Client: The target is an anti-sigma factor antagonist from Micromonospora: MSVVGDRFVSMEQRDDRLHMEITVADHAVEMRATGEVDIATVGAFRSALWAAPARPALRLDLSGVSLLSAAGVRALVAAHLRVRARGGELVLLRPDPVVERVLRATGLHRVIPIVDPCSDRELVPC

The starting nanobody, numbered sequentially along its chain, is: DVQLVESGGGLVQPGGSLRLSCAASESLGGIFYIAWYRQGPGEQRELVAVIWDDGFTEYADSVKGRFTISRDNAKNMVYLLMSNLRPEDTAVYYCNRSPYAPWGQGTQVTVSS

Modelled complex:
Amino acid sequence: MSVVGDRFVSMEQRDDRLHMEITVADHAVEMRATGEVDIATVGAFRSALWAAPARPALRLDLSGVSLLSAAGVRALVAAHLRVRARGGELVLLRPDPVVERVLRATGLHRVIPIVDPCSDRELVPC
Amino acid sequence: DVQLVESGGGLVQPGGSLRLSCAASESLGGIFYIAWYRQGPGEQRELVAVIWDDGFTEYADSVKGRFTISRDNAKNMVYLLMSNLRPEDTAVYYCNRSPYAPWGQGTQVTVSS
Repeated sequence: MSVVGDRFVSMEQRDDRLHMEITVADHAVEMRATGEVDIATVGAFRSALWAAPARPALRLDLSGVSLLSAAGVRALVAAHLRVRARGGELVLLRPDPVVERVLRATGLHRVIPIVDPCSDRELVPC
Repeated sequence: DVQLVESGGGLVQPGGSLRLSCAASESLGGIFYIAWYRQGPGEQRELVAVIWDDGFTEYADSVKGRFTISRDNAKNMVYLLMSNLRPEDTAVYYCNRSPYAPWGQGTQVTVSS
């Protein structure tokens, strides 16, 4: 797989309800999901996660995700297992409160790092 | 601490089949998922298949249509049925319930004519 230092092609399965942005660098894959992850969109979500090349980190920004279904949770677990098997680490960034509640209710917060690098009062990006 | 032991590997010709077994030391009830992994010569370990507690399954693209993961909760067993085996399937196969848990010794599968 070739390395792309610029934005990756977005994936669309239905009415723009989920958008995936991917940037591959030497030390990390940076990925951002925007929209809803449900039964209708989870295929695109899973495909983007699965296609990520091996890097020490896969950083998935969830700040734009408004819904995370049980299918989305499974896709995150599978991605975590795959990344860890290859010696890397999946990190979840900035889930909004609703999504974070789902991650905690399912116990995923105990196995996949969730990072909110700034207090809720941060006025300048960290 | 749940101990998982792999077995069922062996030497098989291309196109052949094998069934791997993963025996759990404790009940599989309450275990959210169990996964099979493999590591080929000089390669990184890769995820092969996952089975969740509700029976949903997921497969690596390289094995879809050829491998089937299943579980038998009464016997505390998880299986990987491998069909239409290819030389690139040669690897040590492992089952595990967490990437942070100790890996077992695995079971060797060798696909060679």

Consultant: Every structure and binding effect here is predicted by computer rather than measured.

Client: Should I expect the binder edit E58W to leave binding intact, or change it?

Consultant: Change it, much for the worse, the predictions say. E58 in CDR2 forms a salt bridge with target R46, whereas the mutant has no reliable placement. Losing the charge and adding bulk may both matter.

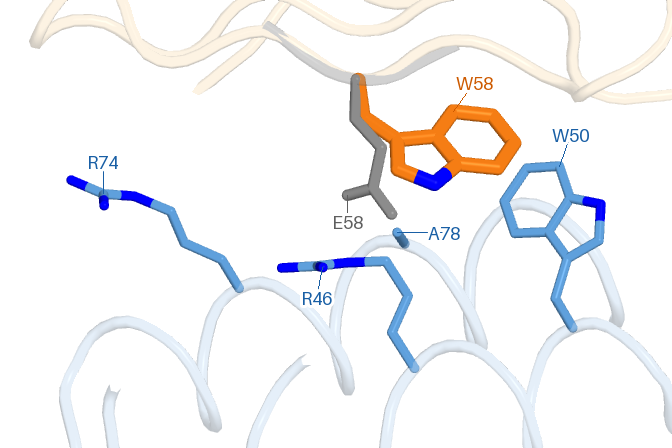
E58W beside target R46, W50, R74 and A78, with the old side chain gray, the new orange and target residues blue. The close-ups each come from a single predicted structure, whose polar contacts are dashed; the description keeps to bonds found in a majority of the models.

Client: Does Y33R sacrifice binding strength?

Consultant: Yes, a great deal of predicted strength. Y33 in CDR1 rests against target V77 and L81; with arginine, no dependable complex emerges. That hydrophobic patch probably suits a charge poorly.

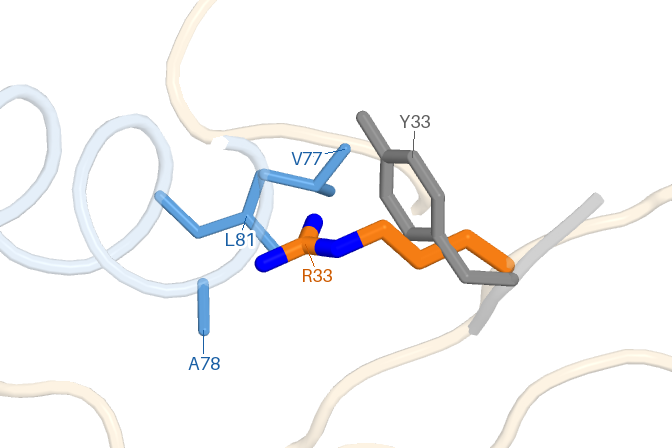
Y33R with target V77, A78 and L81.

Client: Would the Y33H, V50A, P99D mutant bind weaker than the baseline, or stronger?

Consultant: Far weaker, by prediction, and its position is uncertain. All three original residues touch target L81, with P99 in CDR3 also meeting target R84. Smaller or more polar replacements may uncover that leucine.

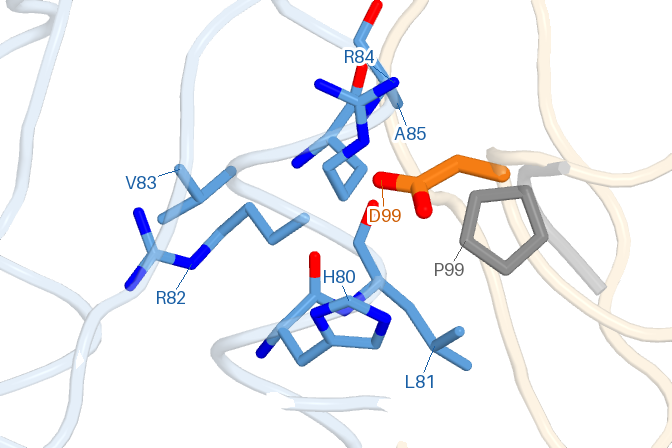
P99D near target H80, L81, R84 and A85.

Client: Summarise the binding consequence of W52E.

Consultant: Sharply reduced binding is predicted. W52 in CDR2 lies against target R74 and V77. Glutamate could in principle pair with the arginine, but no convincing arrangement appears, suggesting that charge cannot replace the ring.

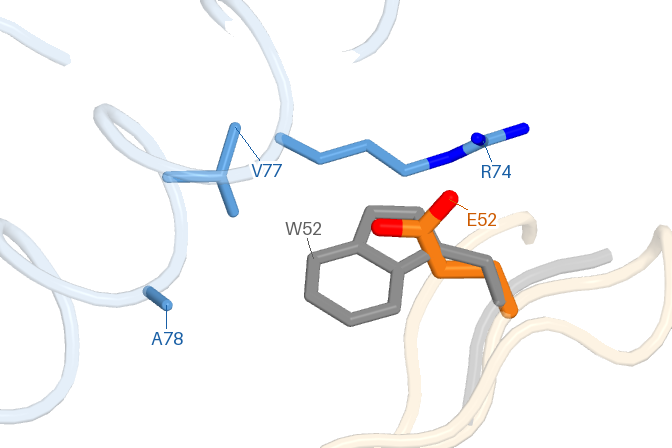
W52E beside target R74, V77 and A78.

Client: Is Y100W an improvement over the baseline?

Consultant: No, it's a large predicted step backward. Y100 in CDR3 leans on target H80. The bigger ring may not fit, though the mutant's placement is too uncertain to tell.

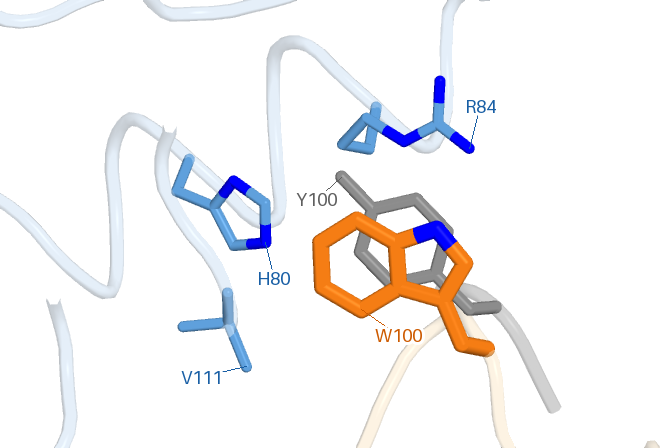
Y100W with target H80, R84 and V111.

Client: What do W52D, P99Q and Y100E together do to affinity?

Consultant: They lower modelled affinity greatly, leaving no trustworthy complex. The original rings cover target R74, V77, H80, L81 and R84. Polar replacements plausibly give up too much packing, but no single edit can be blamed.

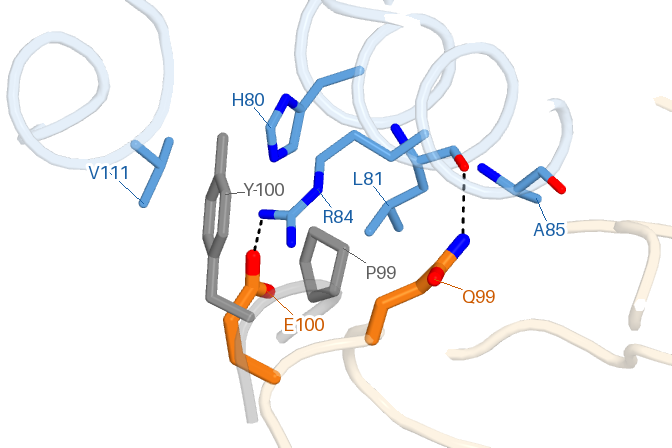
P99Q and Y100E near target H80, L81 and R84.

Client: Should I expect E58D with Y100P to leave binding intact, or change it?

Consultant: Change it, for the worse, as modelled. D58 keeps the salt bridge to target R46, and binder L47 gains target A78. However, P100 makes no lasting contact and binder P99 loses target L81 and R84. Consecutive prolines may distort CDR3.

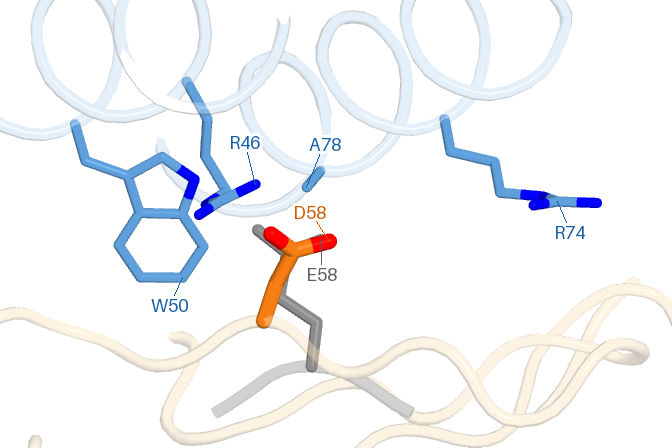
E58D beside target R46, W50, R74 and A78.

Client: Does V50L with E58I sacrifice binding strength?

Consultant: Yes, heavily in the predictions, with no settled binding position. Isoleucine cannot reproduce the salt bridge from E58 to target R46, and leucine may crowd the spot where V50 meets target L81.

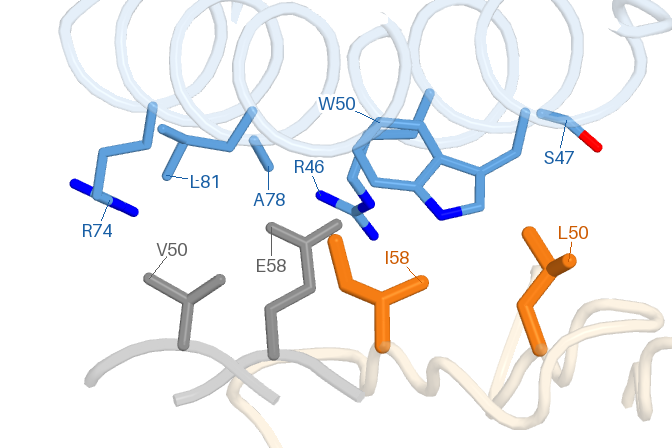
V50L and E58I near target R46, W50 and L81.

Client: Would the W52F, E58Y, Y59M mutant bind weaker than the baseline, or stronger?

Consultant: Much weaker is the expectation, and the complex is poorly defined. W52 originally covers target R74 and V77, while Y59 only grazes target W50. Removing the acid facing target R46 is again a suspect, though these edits aren't separated.

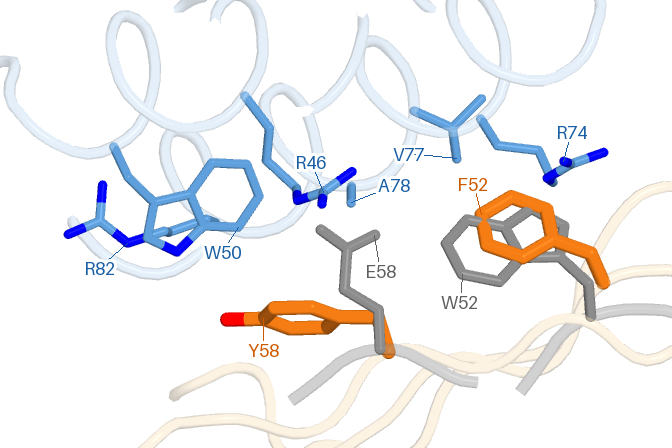
W52F and E58Y with target R46, R74 and V77.

Client: Summarise the binding consequence of D54Y, Y59M and L100 in place of tyrosine, Y100L.

Consultant: Greatly reduced predicted binding, without a credible placement. The edits remove D54's salt bridge to target R74, Y100's ring against target H80 and Y59's faint touch on target W50. Which loss matters most is unclear.

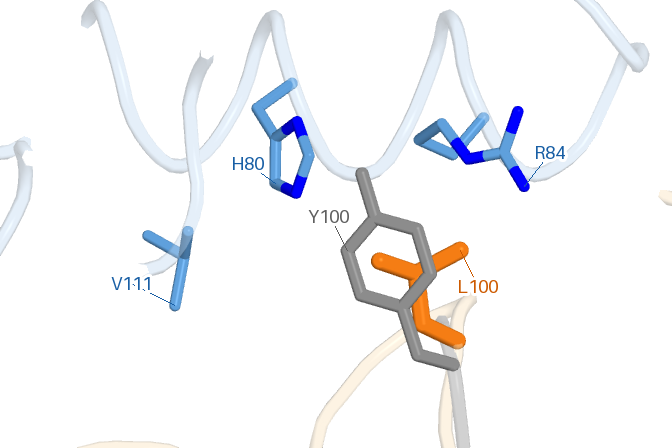
Y100L near target H80, R84 and V111.

Client: Is P99A an improvement over the baseline?

Consultant: Yes, a large predicted improvement, and it replaces the starting design as the baseline. Like proline, A99 touches target L81 and R84. Binder L47 gains target A78, while binder Q44 loses packing against target R86 and binder D54 loses its bridge to target R74. These contacts don't explain the gain; perhaps alanine lets CDR3 settle with less strain.

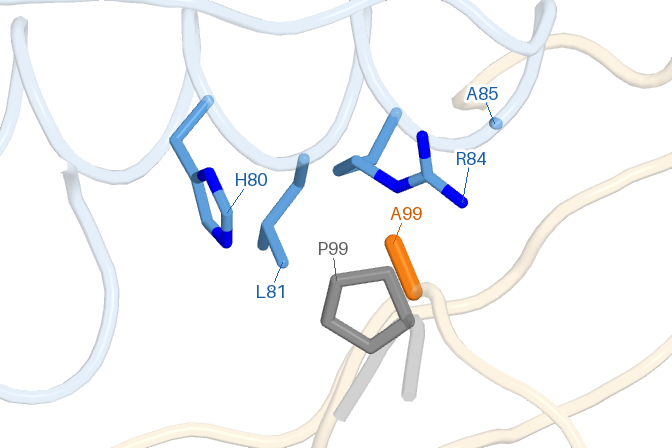
P99A beside target H80, L81, R84 and A85.

Client: What does F56I do to affinity?

Consultant: It lowers computed affinity steeply. F56 in CDR2 lies against target R74, which isoleucine scarcely reaches. Binder D54 regains its bridge there, but binder V50 and E58 lose packing against target L81 and R46, respectively. A side chain branching so near the backbone may fit poorly.

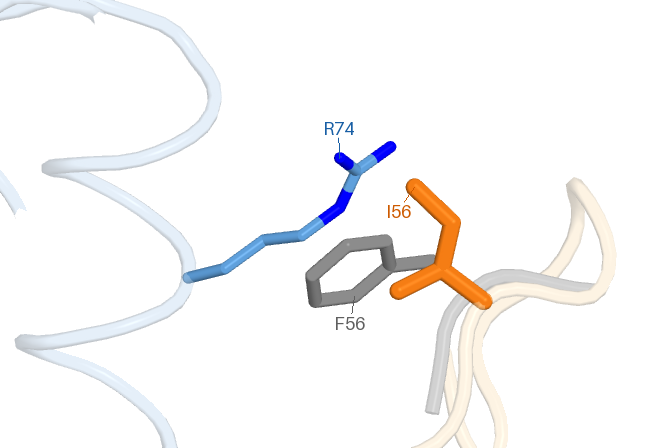
F56I next to target R74.

Client: Should I expect E58D with Y100L to leave binding intact, or change it?

Consultant: Change it, for the better, by prediction, so both join the baseline. D58 retains packing and the salt bridge with target R46; L100 keeps target R84 but gives up target H80. Target R46 gains a backbone hydrogen bond from binder Y59 and a salt bridge from binder D61, while target R84 gains a backbone hydrogen bond from binder S98. Smaller side chains may let both loops approach more closely.

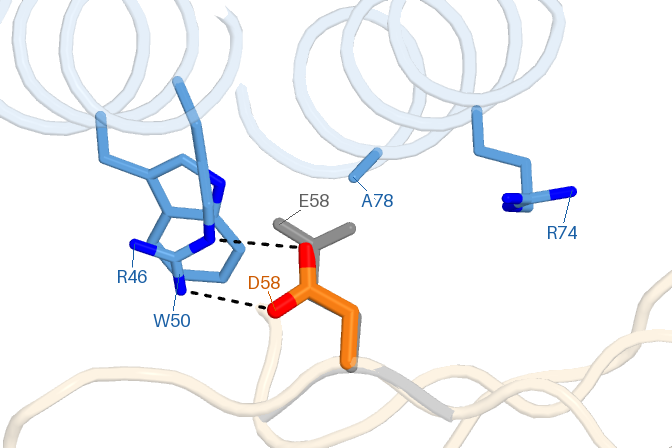
E58D with target R46, W50, R74 and A78.

Client: Does combining W52F, D58E and S98D sacrifice binding strength?

Consultant: No, predicted strength is roughly preserved, and the baseline stays. F52 and E58 keep their predecessors' partners. D98 adds a salt bridge to target R84, a hydrogen bond to target H80 and contact with target V111. But binder Y59 and D61 lose their bonds to target R46, and binder A99 leaves target L81, so gains and losses may cancel.

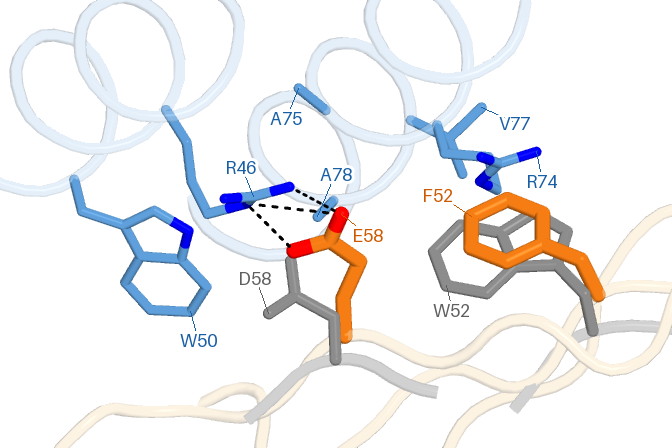
W52F and D58E near target R46, R74, V77 and A78.

Client: Would the D54R, L100A mutant bind weaker than the baseline, or stronger?

Consultant: Weaker, the predictions suggest. D54 brushes target R74, whereas R54 finds no stable partner, possibly because like charges repel. A100 hardly reaches target R84, where leucine sits against it. Either edit could contribute.

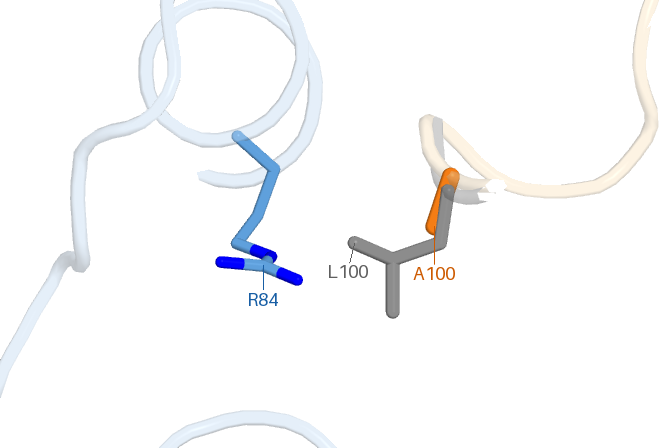
L100A beside target R84.

Client: Summarise the binding consequence of Y59D, R97K and L100G.

Consultant: Severely reduced binding is expected. D59 loses the backbone hydrogen bond to target R46, K97 loses a marginal touch on target L81, and G100 lets go of target R84. Binder D61 and S98 also lose their bonds to those arginines, suggesting that both regions loosen.

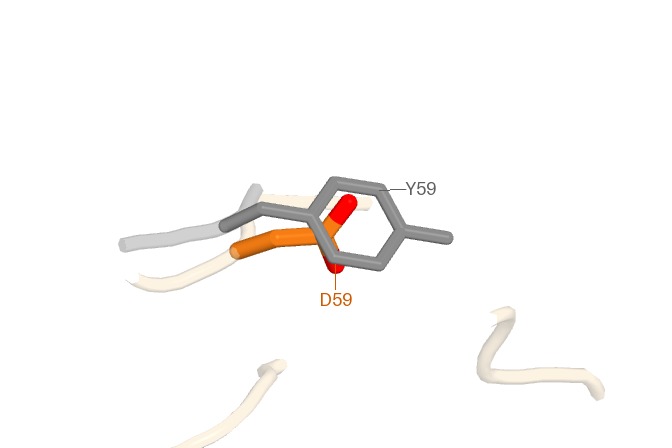
Y59D on the binder, in close-up.

Client: Is the W52F, F56Q, L100D mutant an improvement over the baseline?

Consultant: Yes, a predicted improvement, and all three edits are kept. F52 still covers target R74 and V77, and Q56 maintains contact with that arginine. D100 trades packing for a salt bridge with target R84. Binder D58 gains target A78, while binder S98 loses its bond to target R84 and binder A99 leaves target A85. The new charge pair may help, but its effect isn't isolated.

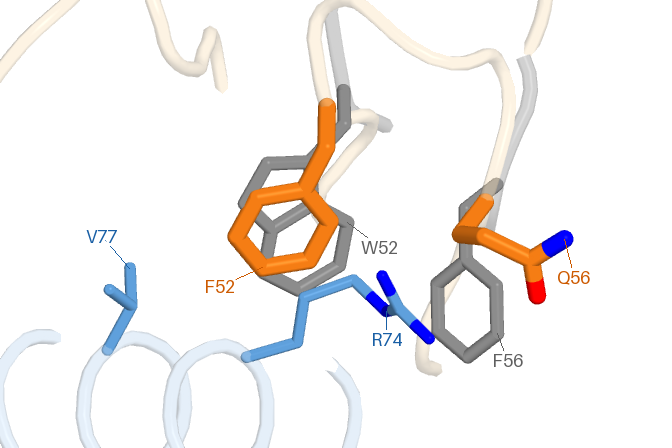
W52F and F56Q with target R74 and V77.

Client: Which design comes out best overall?

Consultant: The one carrying W52F, F56Q, E58D, P99A and Y100D, predicted to bind far better than the start: DVQLVESGGGLVQPGGSLRLSCAASESLGGIFYIAWYRQGPGEQRELVAVIFDDGQTDYADSVKGRFTISRDNAKNMVYLLMSNLRPEDTAVYYCNRSADAPWGQGTQVTVSS

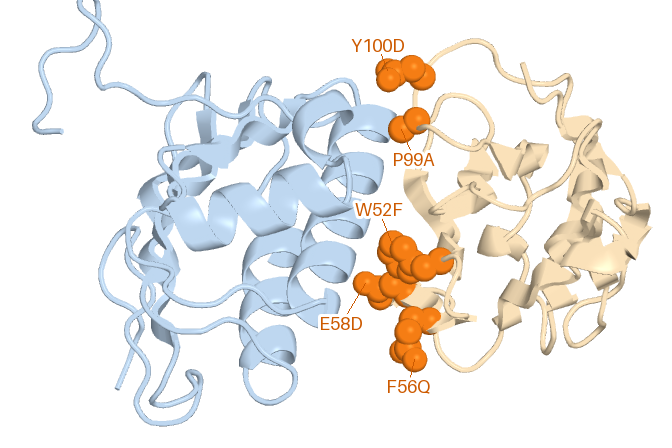
The final complex, with the target pale blue, the binder pale orange and side chains differing from the start as orange spheres.

Client: What does this target want from a binder?

Consultant: The predictions favor hydrophobic cover for its helical surface, with acids facing the surrounding arginines. Binder Y33, L47, V50, F52 and A99 cover target V77, A78 and L81 between them. The binder's framework also contributes, with L47 and A60 against target W50 and Y37 against target A85. Binder D58 and D61 pair with target R46, binder D54 with target R74, and binder D100 with target R84.

On the binder, they favor keeping tyrosine at 33 and 59, an aromatic ring at 52 and either acid at 58. Alanine at 99 is the clearest single gain. Phenylalanine or glutamine serves at 56, and leucine or aspartate at 100 appears in improved designs alongside A99.

They disfavor arginine at 33, an acid at 52, isoleucine at 56, losing the acid at 58 and tryptophan at 100. Proline or very small residues at 100 also fare poorly, though only seen in combinations. Despite the target's arginines, extra acids seem unable to make up for lost packing over target V77 and L81.